# A minibinder against phosphoglycerate mutase

The target is phosphoglycerate mutase from Flavobacteriaceae: MKKLVLLLSVLMAIACNSDKTESSAEINSEKMTQYYFIRHAEKDTVNAQDKDPLLTEQGIKRAENWAKVFKEIPFDLIYSSDYKRTKSTAQIIADSQKKKVQLYNSKKLNDTDFQENTKGKTVLVIGHSNTNPKFVNYILGQEKYQELSEENHGSLFIVNVSQDSTKSSQVLHIN

The starting design is a 73-residue helical minibinder: QPHFSPEFLREAERAVRRFLRRNPQYPNDEATVRKLLAAFKQWLAQNPGITIDDLQDVEHVATIMRAIIAALQ

Predicted structure:
């Protein structure tokens, strides 16, 4: 919904009611926790012995495209798992927004520290084809999503946690 | 020559089966599981240092499985 009409309505209904109503709605929206989950971009698979490969040139281009996709979504926090491919994907996006990359605990997805640090914030998480759906399911408290296929680098999970802990999610597929 | 513990072998088989579930372009029958597991055991014997935690790294296992499948062609 375009907020220009709402802003004009605020001016017309101006007094305390419009300001109070708009302020309350913005406070509730700003206190909503929003998570965006993407998988790391394409990794180099030439050496099967390499447990922690770098991004390919194609992977770097994909991460740059993610930075463009998120241009109008300022993240408060950007998280990554502790792999070169996830950190590099996250770093490209973080650089575009002048943010730092933090690590989440891969052994305790959605742990208490993560929940406390992210409450009321807009958060990007770069993870893996298997752990991202699992992480989202933990936030939702239900088994909604299955693991992504190995070829899937374009799925974006969006998870909302409202102030009253009501949760919703959706998935977009961006190639 | 290397002896794998029963727990390690169970995790290796789980890794093969998980790979086939995630990659439906490959047949997912017991004959395929046995063929890939035999090749994977051979690969693991030639690549020491793979731990049980490594076998749970779904994305790395997929890289290994694809290399094995390419070599079996």
């Amino acid at each position: 919904m375009k907020k220009l009409v709402l802003l004009l309505s605020v001016l017309m209904a101006i007094a305390c009611n419009s300001d109070k109503t708009e302020s309350s709605a913005e406070i509730n929206s700003e206190k909503m926790t929003q998570y965006y989950f993407i998988r790391h971009a394409e990794k180099d698979t030439v050496n099967a012995q390499d447990k922690d490969p770098l991004l390919t040139e194609q992977g770097i281009k994909r991460a740059e495209n993610w930075a463009k996709v998120f241009k109008e979504i300022p993240f408060d926090l950007i998280y990554s798992s502790d792999y070169k491919r996830t950190k590099s994907t996250a770093q490209i996006i973080a650089d575009s927004q002048k943010k730092k990359v933090q690590l989440y605990n891969s052994k305790k997805l959605n742990d208490t520290d993560f929940q406390e640090n992210t409450k009321g914030k807009t958060v990007l998480v770069i993870g893996h084809s298997n752990t991202n759906p699992k992480f989202v399911n933990y936030i939702l408290g239900q088994e909604k999503y299955q693991e992504l296929s190995e070829e899937n680098h374009g799925s974006l999970f969006i998870v909302n946690v409202s102030q009253d802990s009501t949760k919703s999610s959706q998935v977009l597929h961006i190639n | 020559q290397p002896h794998f513990s029963p727990e390690f072998l169970r995790e290796a088989e789980r890794a093969v089966r998980r790979f086939l579930r995630r990659n439906p372009q490959y047949p997912n029958d017991e004959a395929t599981v046995r063929k890939l597991l035999a090749a994977f055991k051979q690969w693991l014997a030639q690549n020491p240092g793979i731990t049980i935690d490594d076998l749970q790294d779904v994305e790395h296992v997929a890289t290994i499985m694809r290399a094995i499948i390419a070599a079996l062609q």

The site on the target is mostly polar loops. It includes a basic group of residues (Arg39, Arg85, His40, His128), an acidic stretch (Glu147, Glu150, Glu151), and a loop running from Lys43 to Lys51. Every structure and every change in binding described here comes from computation, not experiment.

## The basic pocket

What happens if the binder's Glu59, in helix 4, changes to Arg? Predicted affinity falls sharply. Glu59 forms salt bridges with the target's Arg39 and Arg85 and hydrogen bonds with His40, His128 and Ser129. Arg has no reliable pose, probably because it brings a long, positive side chain to a pocket suited to a carboxylate.

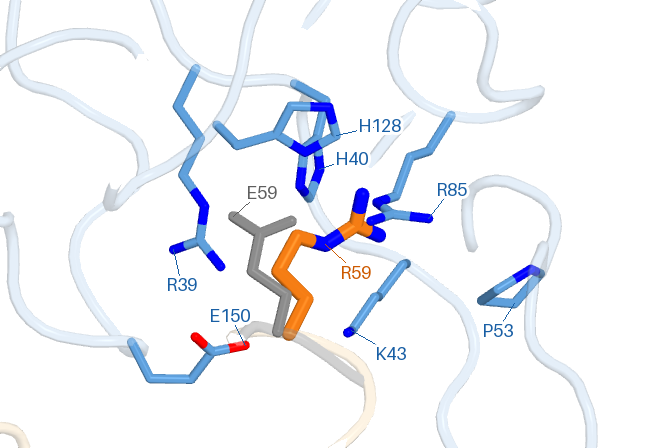
Glu59 to Arg, overlaid on the earlier pose near Arg39 and Arg85, with the old side chain gray, the new one orange and target residues blue. The close-ups each come from a single predicted structure, whose polar contacts are dashed; the text counts only contacts that most of the models share.

How about Glu59 to Ala? This is also predicted to impair binding severely, leaving the docking uncertain. A methyl group brings neither bulk nor repulsion, so losing the carboxylate's interactions seems damaging enough.

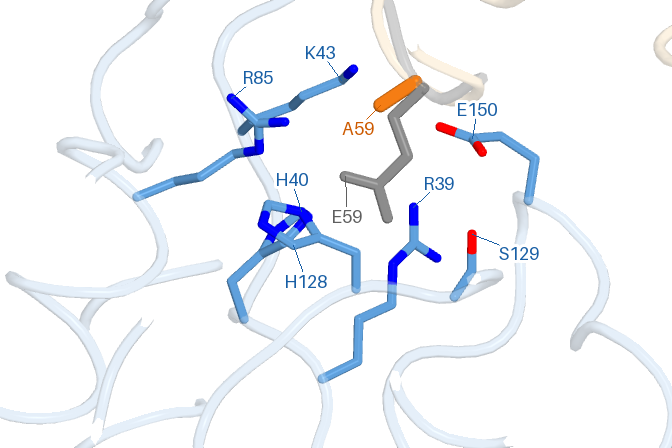
Glu59 to Ala, overlaid on the earlier pose near the target's Arg39, His40 and Arg85.

## Helix 4 and a neighboring loop

What does Ile64 to Trp do in the binder's helix 4? It is predicted to diminish binding greatly. Ile64 only grazes the target's Ala48, and the variant cannot be placed with confidence. The large indole may not fit there.

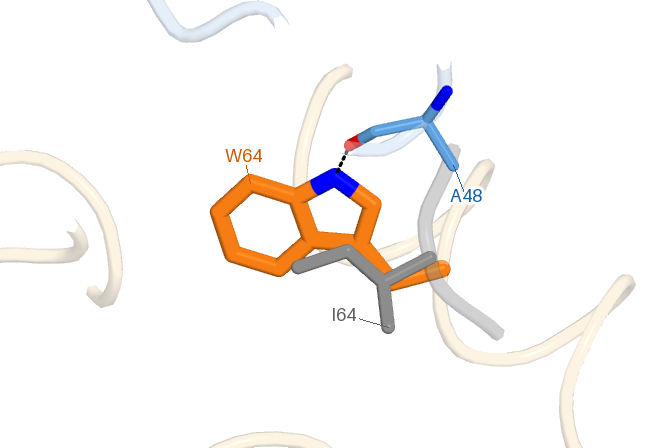
Ile64 to Trp beside the target's Ala48.

In a binder loop, how does Gln25 to Glu fare? The variant is predicted to bind more weakly, and its position is unclear. Gln25 just brushes the target's Glu151, so the added negative charge may be repelled.

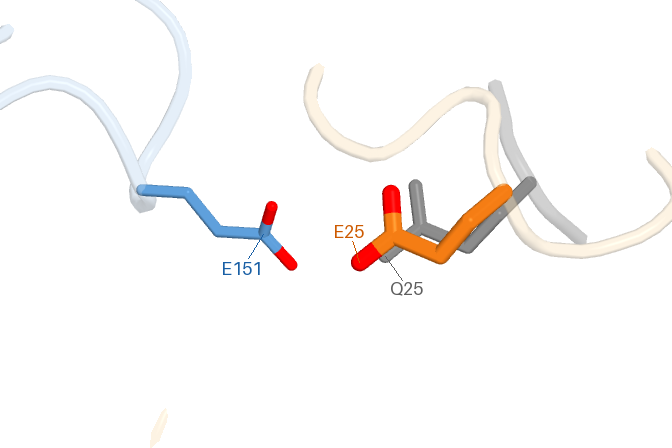
Gln25 to Glu beside the target's Glu151.

Back in helix 4, what comes of His60 to Asn? Predicted affinity drops steeply. His60 hydrogen-bonds to the backbone of the target's Ala48 and rests against Lys51. The smaller Asn, which gives no dependable pose, may be unable to do both.

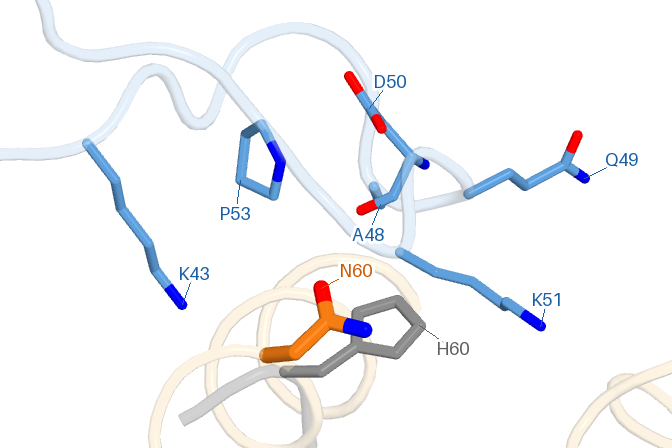
His60 to Asn near the target's Ala48, Gln49 and Lys51.

And Arg66 to Lys, further along that helix? This mutation is predicted to improve binding and is carried forward. Arg66 lies against the target's Glu150 and forms a salt bridge with Glu151, while Lys keeps only the bridge. The charge still suits this acidic stretch, but the contacts do not explain the gain.

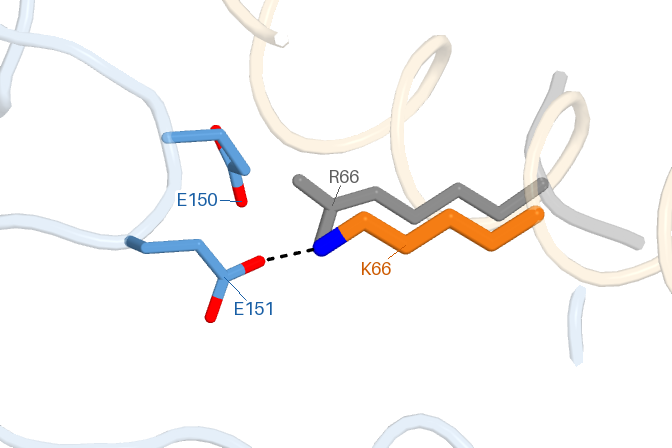
Arg66 to Lys beside the target's Glu150 and Glu151.

With Lys66 in place, what does His60 to Gln bring? It is predicted to impair binding relative to the best design so far. Gln still leans on the target's Lys51 but loses the hydrogen bond to Ala48. A flexible amide may hold this loop less well than the imidazole ring.

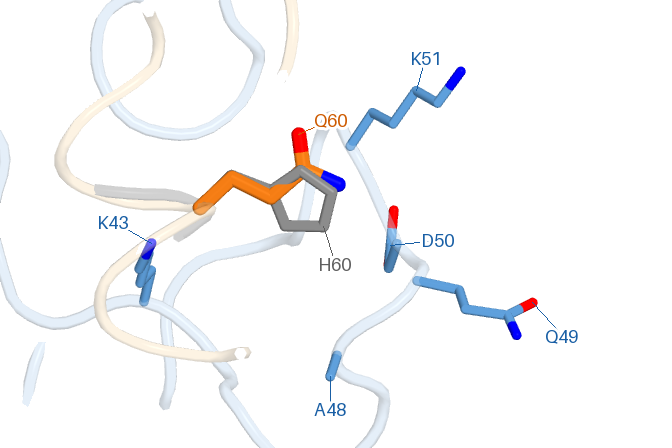
His60 to Gln near the target's Ala48 and Lys51.

## The rim of the interface

What follows from Asn23 to Phe in a binder loop? Predicted affinity falls a long way, and no clear pose emerges. Asn23 makes only glancing contact with the target's Glu150 and Glu151. A bulky hydrophobic ring may suit those carboxylates poorly, or may disturb the binder's loop.

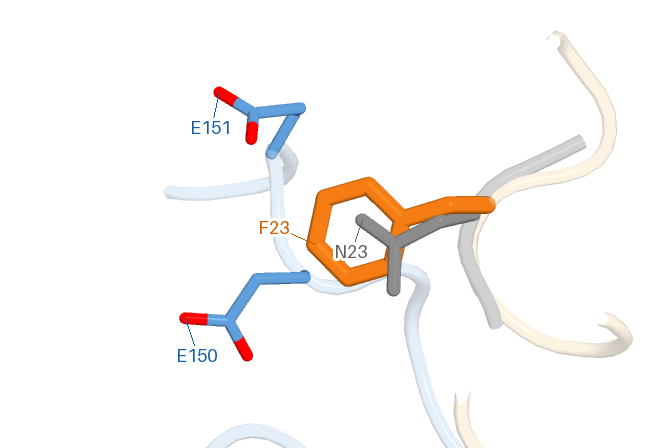
Asn23 to Phe, overlaid on the earlier pose near the target's Glu150 and Glu151.

In another binder loop, what about Gly49 to Val? The variant is predicted to bind more weakly. Both residues hardly reach the target's Lys51, so contacts offer no explanation. Branched Val may resist a backbone shape that Gly adopts easily.

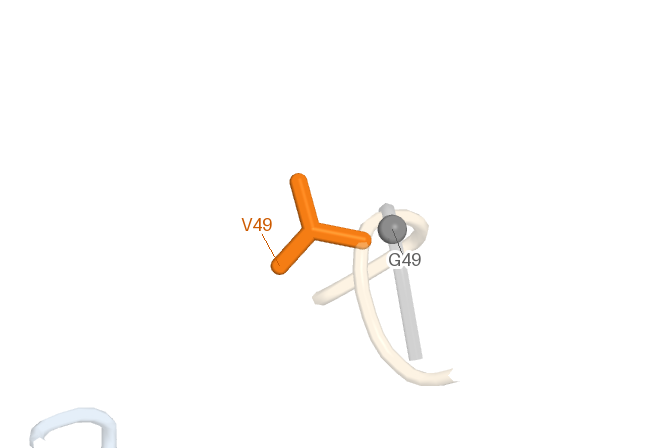
Gly49 to Val in a loop of the binder.

How does the binder respond to Asp54 to Tyr in helix 3? The mutation is predicted to diminish binding drastically. Asp54 sits against the target's Lys51 and forms a salt bridge with it. Tyr, whose placement is unresolved, removes the charge and adds bulk, and either could be responsible.

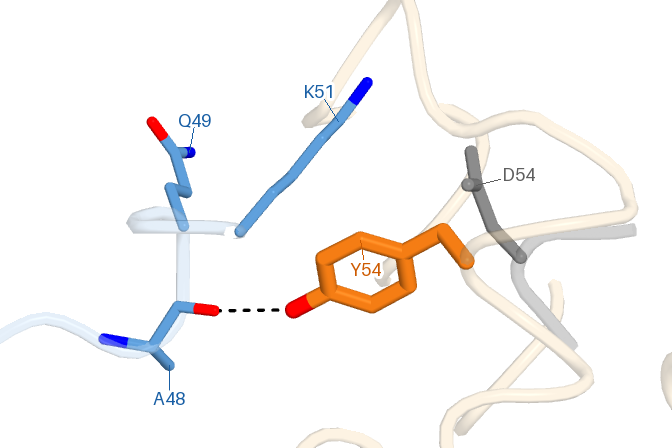
Asp54 to Tyr near the target's Ala48, Gln49 and Lys51.

## The faces of helices 4 and 1

What is the effect of Thr63 to Gln in the binder's helix 4? Predicted affinity plunges, with no trustworthy pose. Thr63 hydrogen-bonds to the target's Lys43 and nestles against Thr45 and Ala48. Gln can form hydrogen bonds too, but is probably too long for this niche.

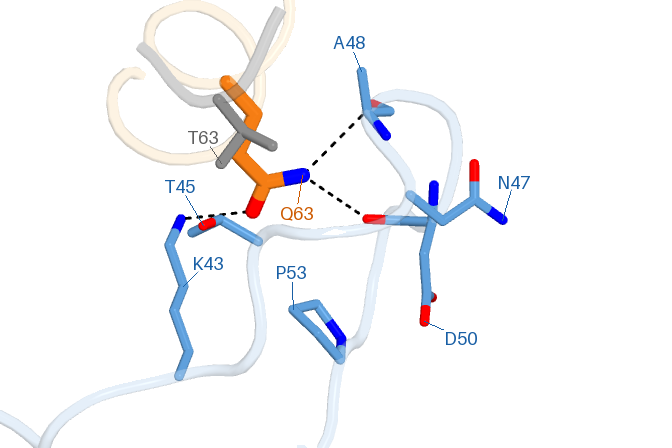
Thr63 to Gln near the target's Lys43, Thr45 and Ala48.

Returning to the basic pocket, where does Glu59 to Gln lead? The variant is predicted to bind far more weakly and lacks a well-defined pose. Gln has nearly the shape of Glu but cannot form salt bridges with the target's Arg39 and Arg85. Together with the Arg and Ala variants, this suggests that the pocket needs the negative charge itself.

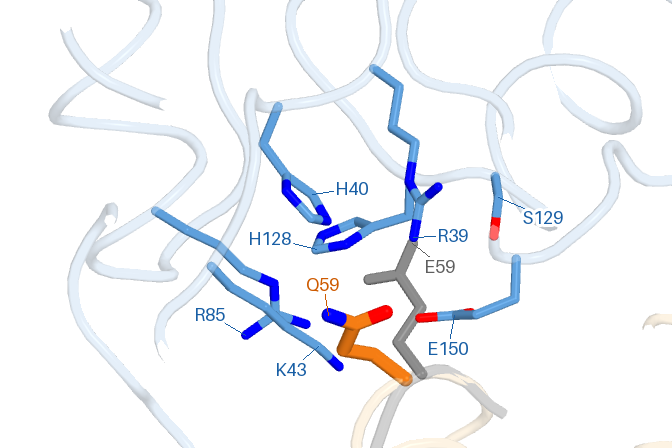
Glu59 to Gln, overlaid on the earlier pose near the target's Arg39, Arg85 and His128.

What of Met65 to Phe, also in helix 4? It is predicted to boost binding, and it joins Lys66 in the best design so far. Neither side chain touches the target consistently, but the binder's Ile64 now settles against the target's Ala48. Phe may act indirectly, by adjusting how the helix packs within the binder.

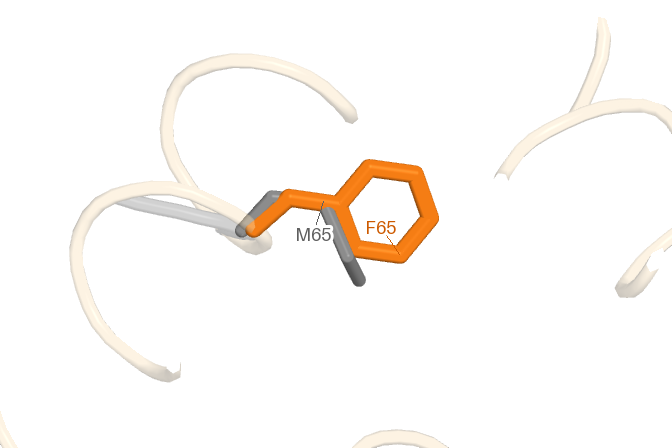
Met65 to Phe in helix 4 of the binder.

Over in the binder's helix 1, what results from Arg22 to Gln? Predicted affinity falls heavily. Arg22 forms salt bridges with the target's Glu147 and Glu150, and hydrogen bonds with Ser129 and the backbones of Leu148 and Glu150. Gln leaves the pose in doubt, and presumably lacks the charge and reach to maintain this network.

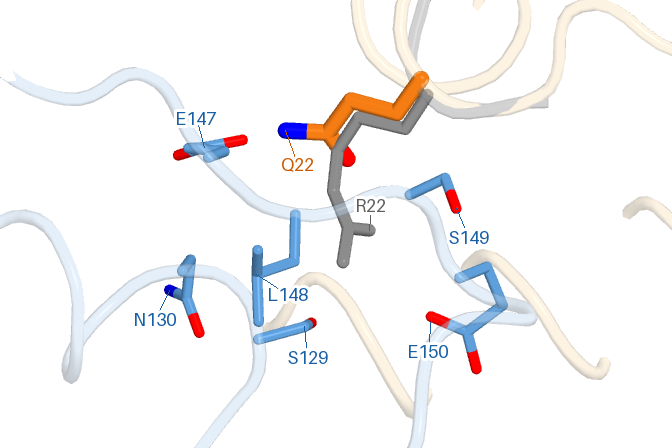
Arg22 to Gln, overlaid on the earlier pose near the target's Ser129, Glu147 and Glu150.

How does His60 to Phe turn out in helix 4? It is predicted to impair binding badly, and the model finds no convincing placement. Phe offers a ring that could lie on the target's Lys51, but its side chain cannot hydrogen-bond to Ala48. Since Asn and Gln also fall short, His may fit by combining ring shape with polarity.

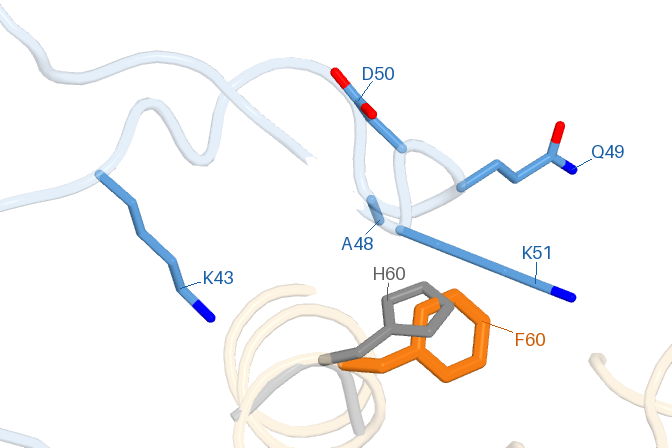
His60 to Phe, overlaid on the earlier pose near the target's Ala48 and Lys51.

What happens with Val58 to Pro in the same helix? Predicted affinity rises, and Pro58 is kept alongside Phe65 and Lys66. Like Val, it rests on the target's Asn130. Elsewhere, the binder's Asp54 regains packing against Lys51, while Thr63 loses its hydrogen bond to Lys43. Proline is often comfortable near the start of a helix and may steady this one just before Glu59.

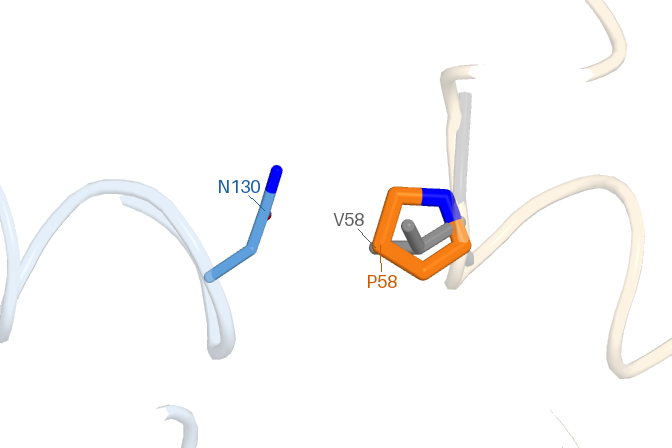
Val58 to Pro beside the target's Asn130.

In that design, what does Thr63 to Glu do? The variant is predicted to bind much more weakly, with no secure pose. The binder's Thr63 still fits against the target's Thr45 and Ala48. Glu might have paired with Lys43, but it is as long as Gln, so length is the likely shared problem.

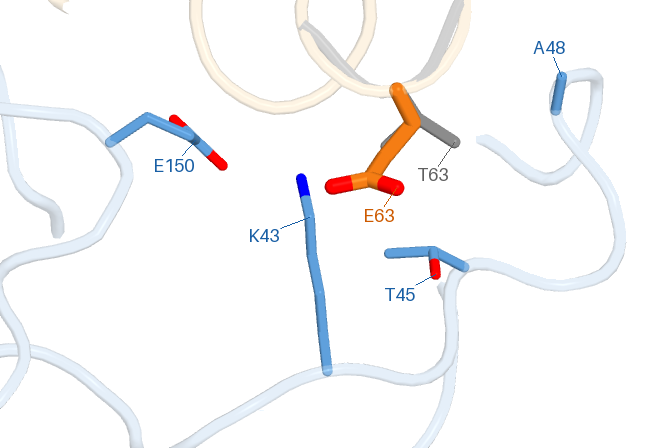
Thr63 to Glu, overlaid on the earlier pose near the target's Lys43, Thr45 and Ala48.

## The complete interface

The best design overall combines Val58 to Pro, Met65 to Phe and Arg66 to Lys: QPHFSPEFLREAERAVRRFLRRNPQYPNDEATVRKLLAAFKQWLAQNPGITIDDLQDPEHVATIFKAIIAALQ

It is predicted to bind far more tightly than the starting design, and its interface is modelled with confidence.

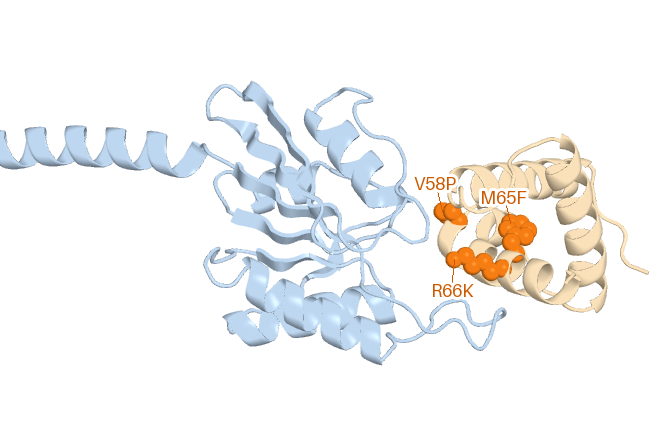
The final complex, with the target pale blue, the binder pale orange and the changed side chains as orange spheres.

The predictions favor a binder that matches the target's charges: Glu59 for Arg39 and Arg85, Arg22 for Glu147 and Glu150, Asp54 for Lys51, and Lys66 for Glu151. The binder's Arg18 also pairs with Glu147, and its Trp43 and Asn47 meet Gln49, though none of these three is tested.

Along helix 4, the predictions favor a compact Thr at 63, Ile at 64 against the target's Ala48, and His at 60. In the final model, His60 packs against the target's Gln49 and Lys51 without its earlier hydrogen bond, so shape may be much of its value. Pro58 and Phe65 are preferred too, perhaps because they support the helix.

The predictions argue against removing the charges at binder positions 22, 54 and 59, lengthening residue 63, placing large aromatics at 23 or 64, replacing Gly49 with Val, or adding a negative charge at 25 beside the target's acidic stretch.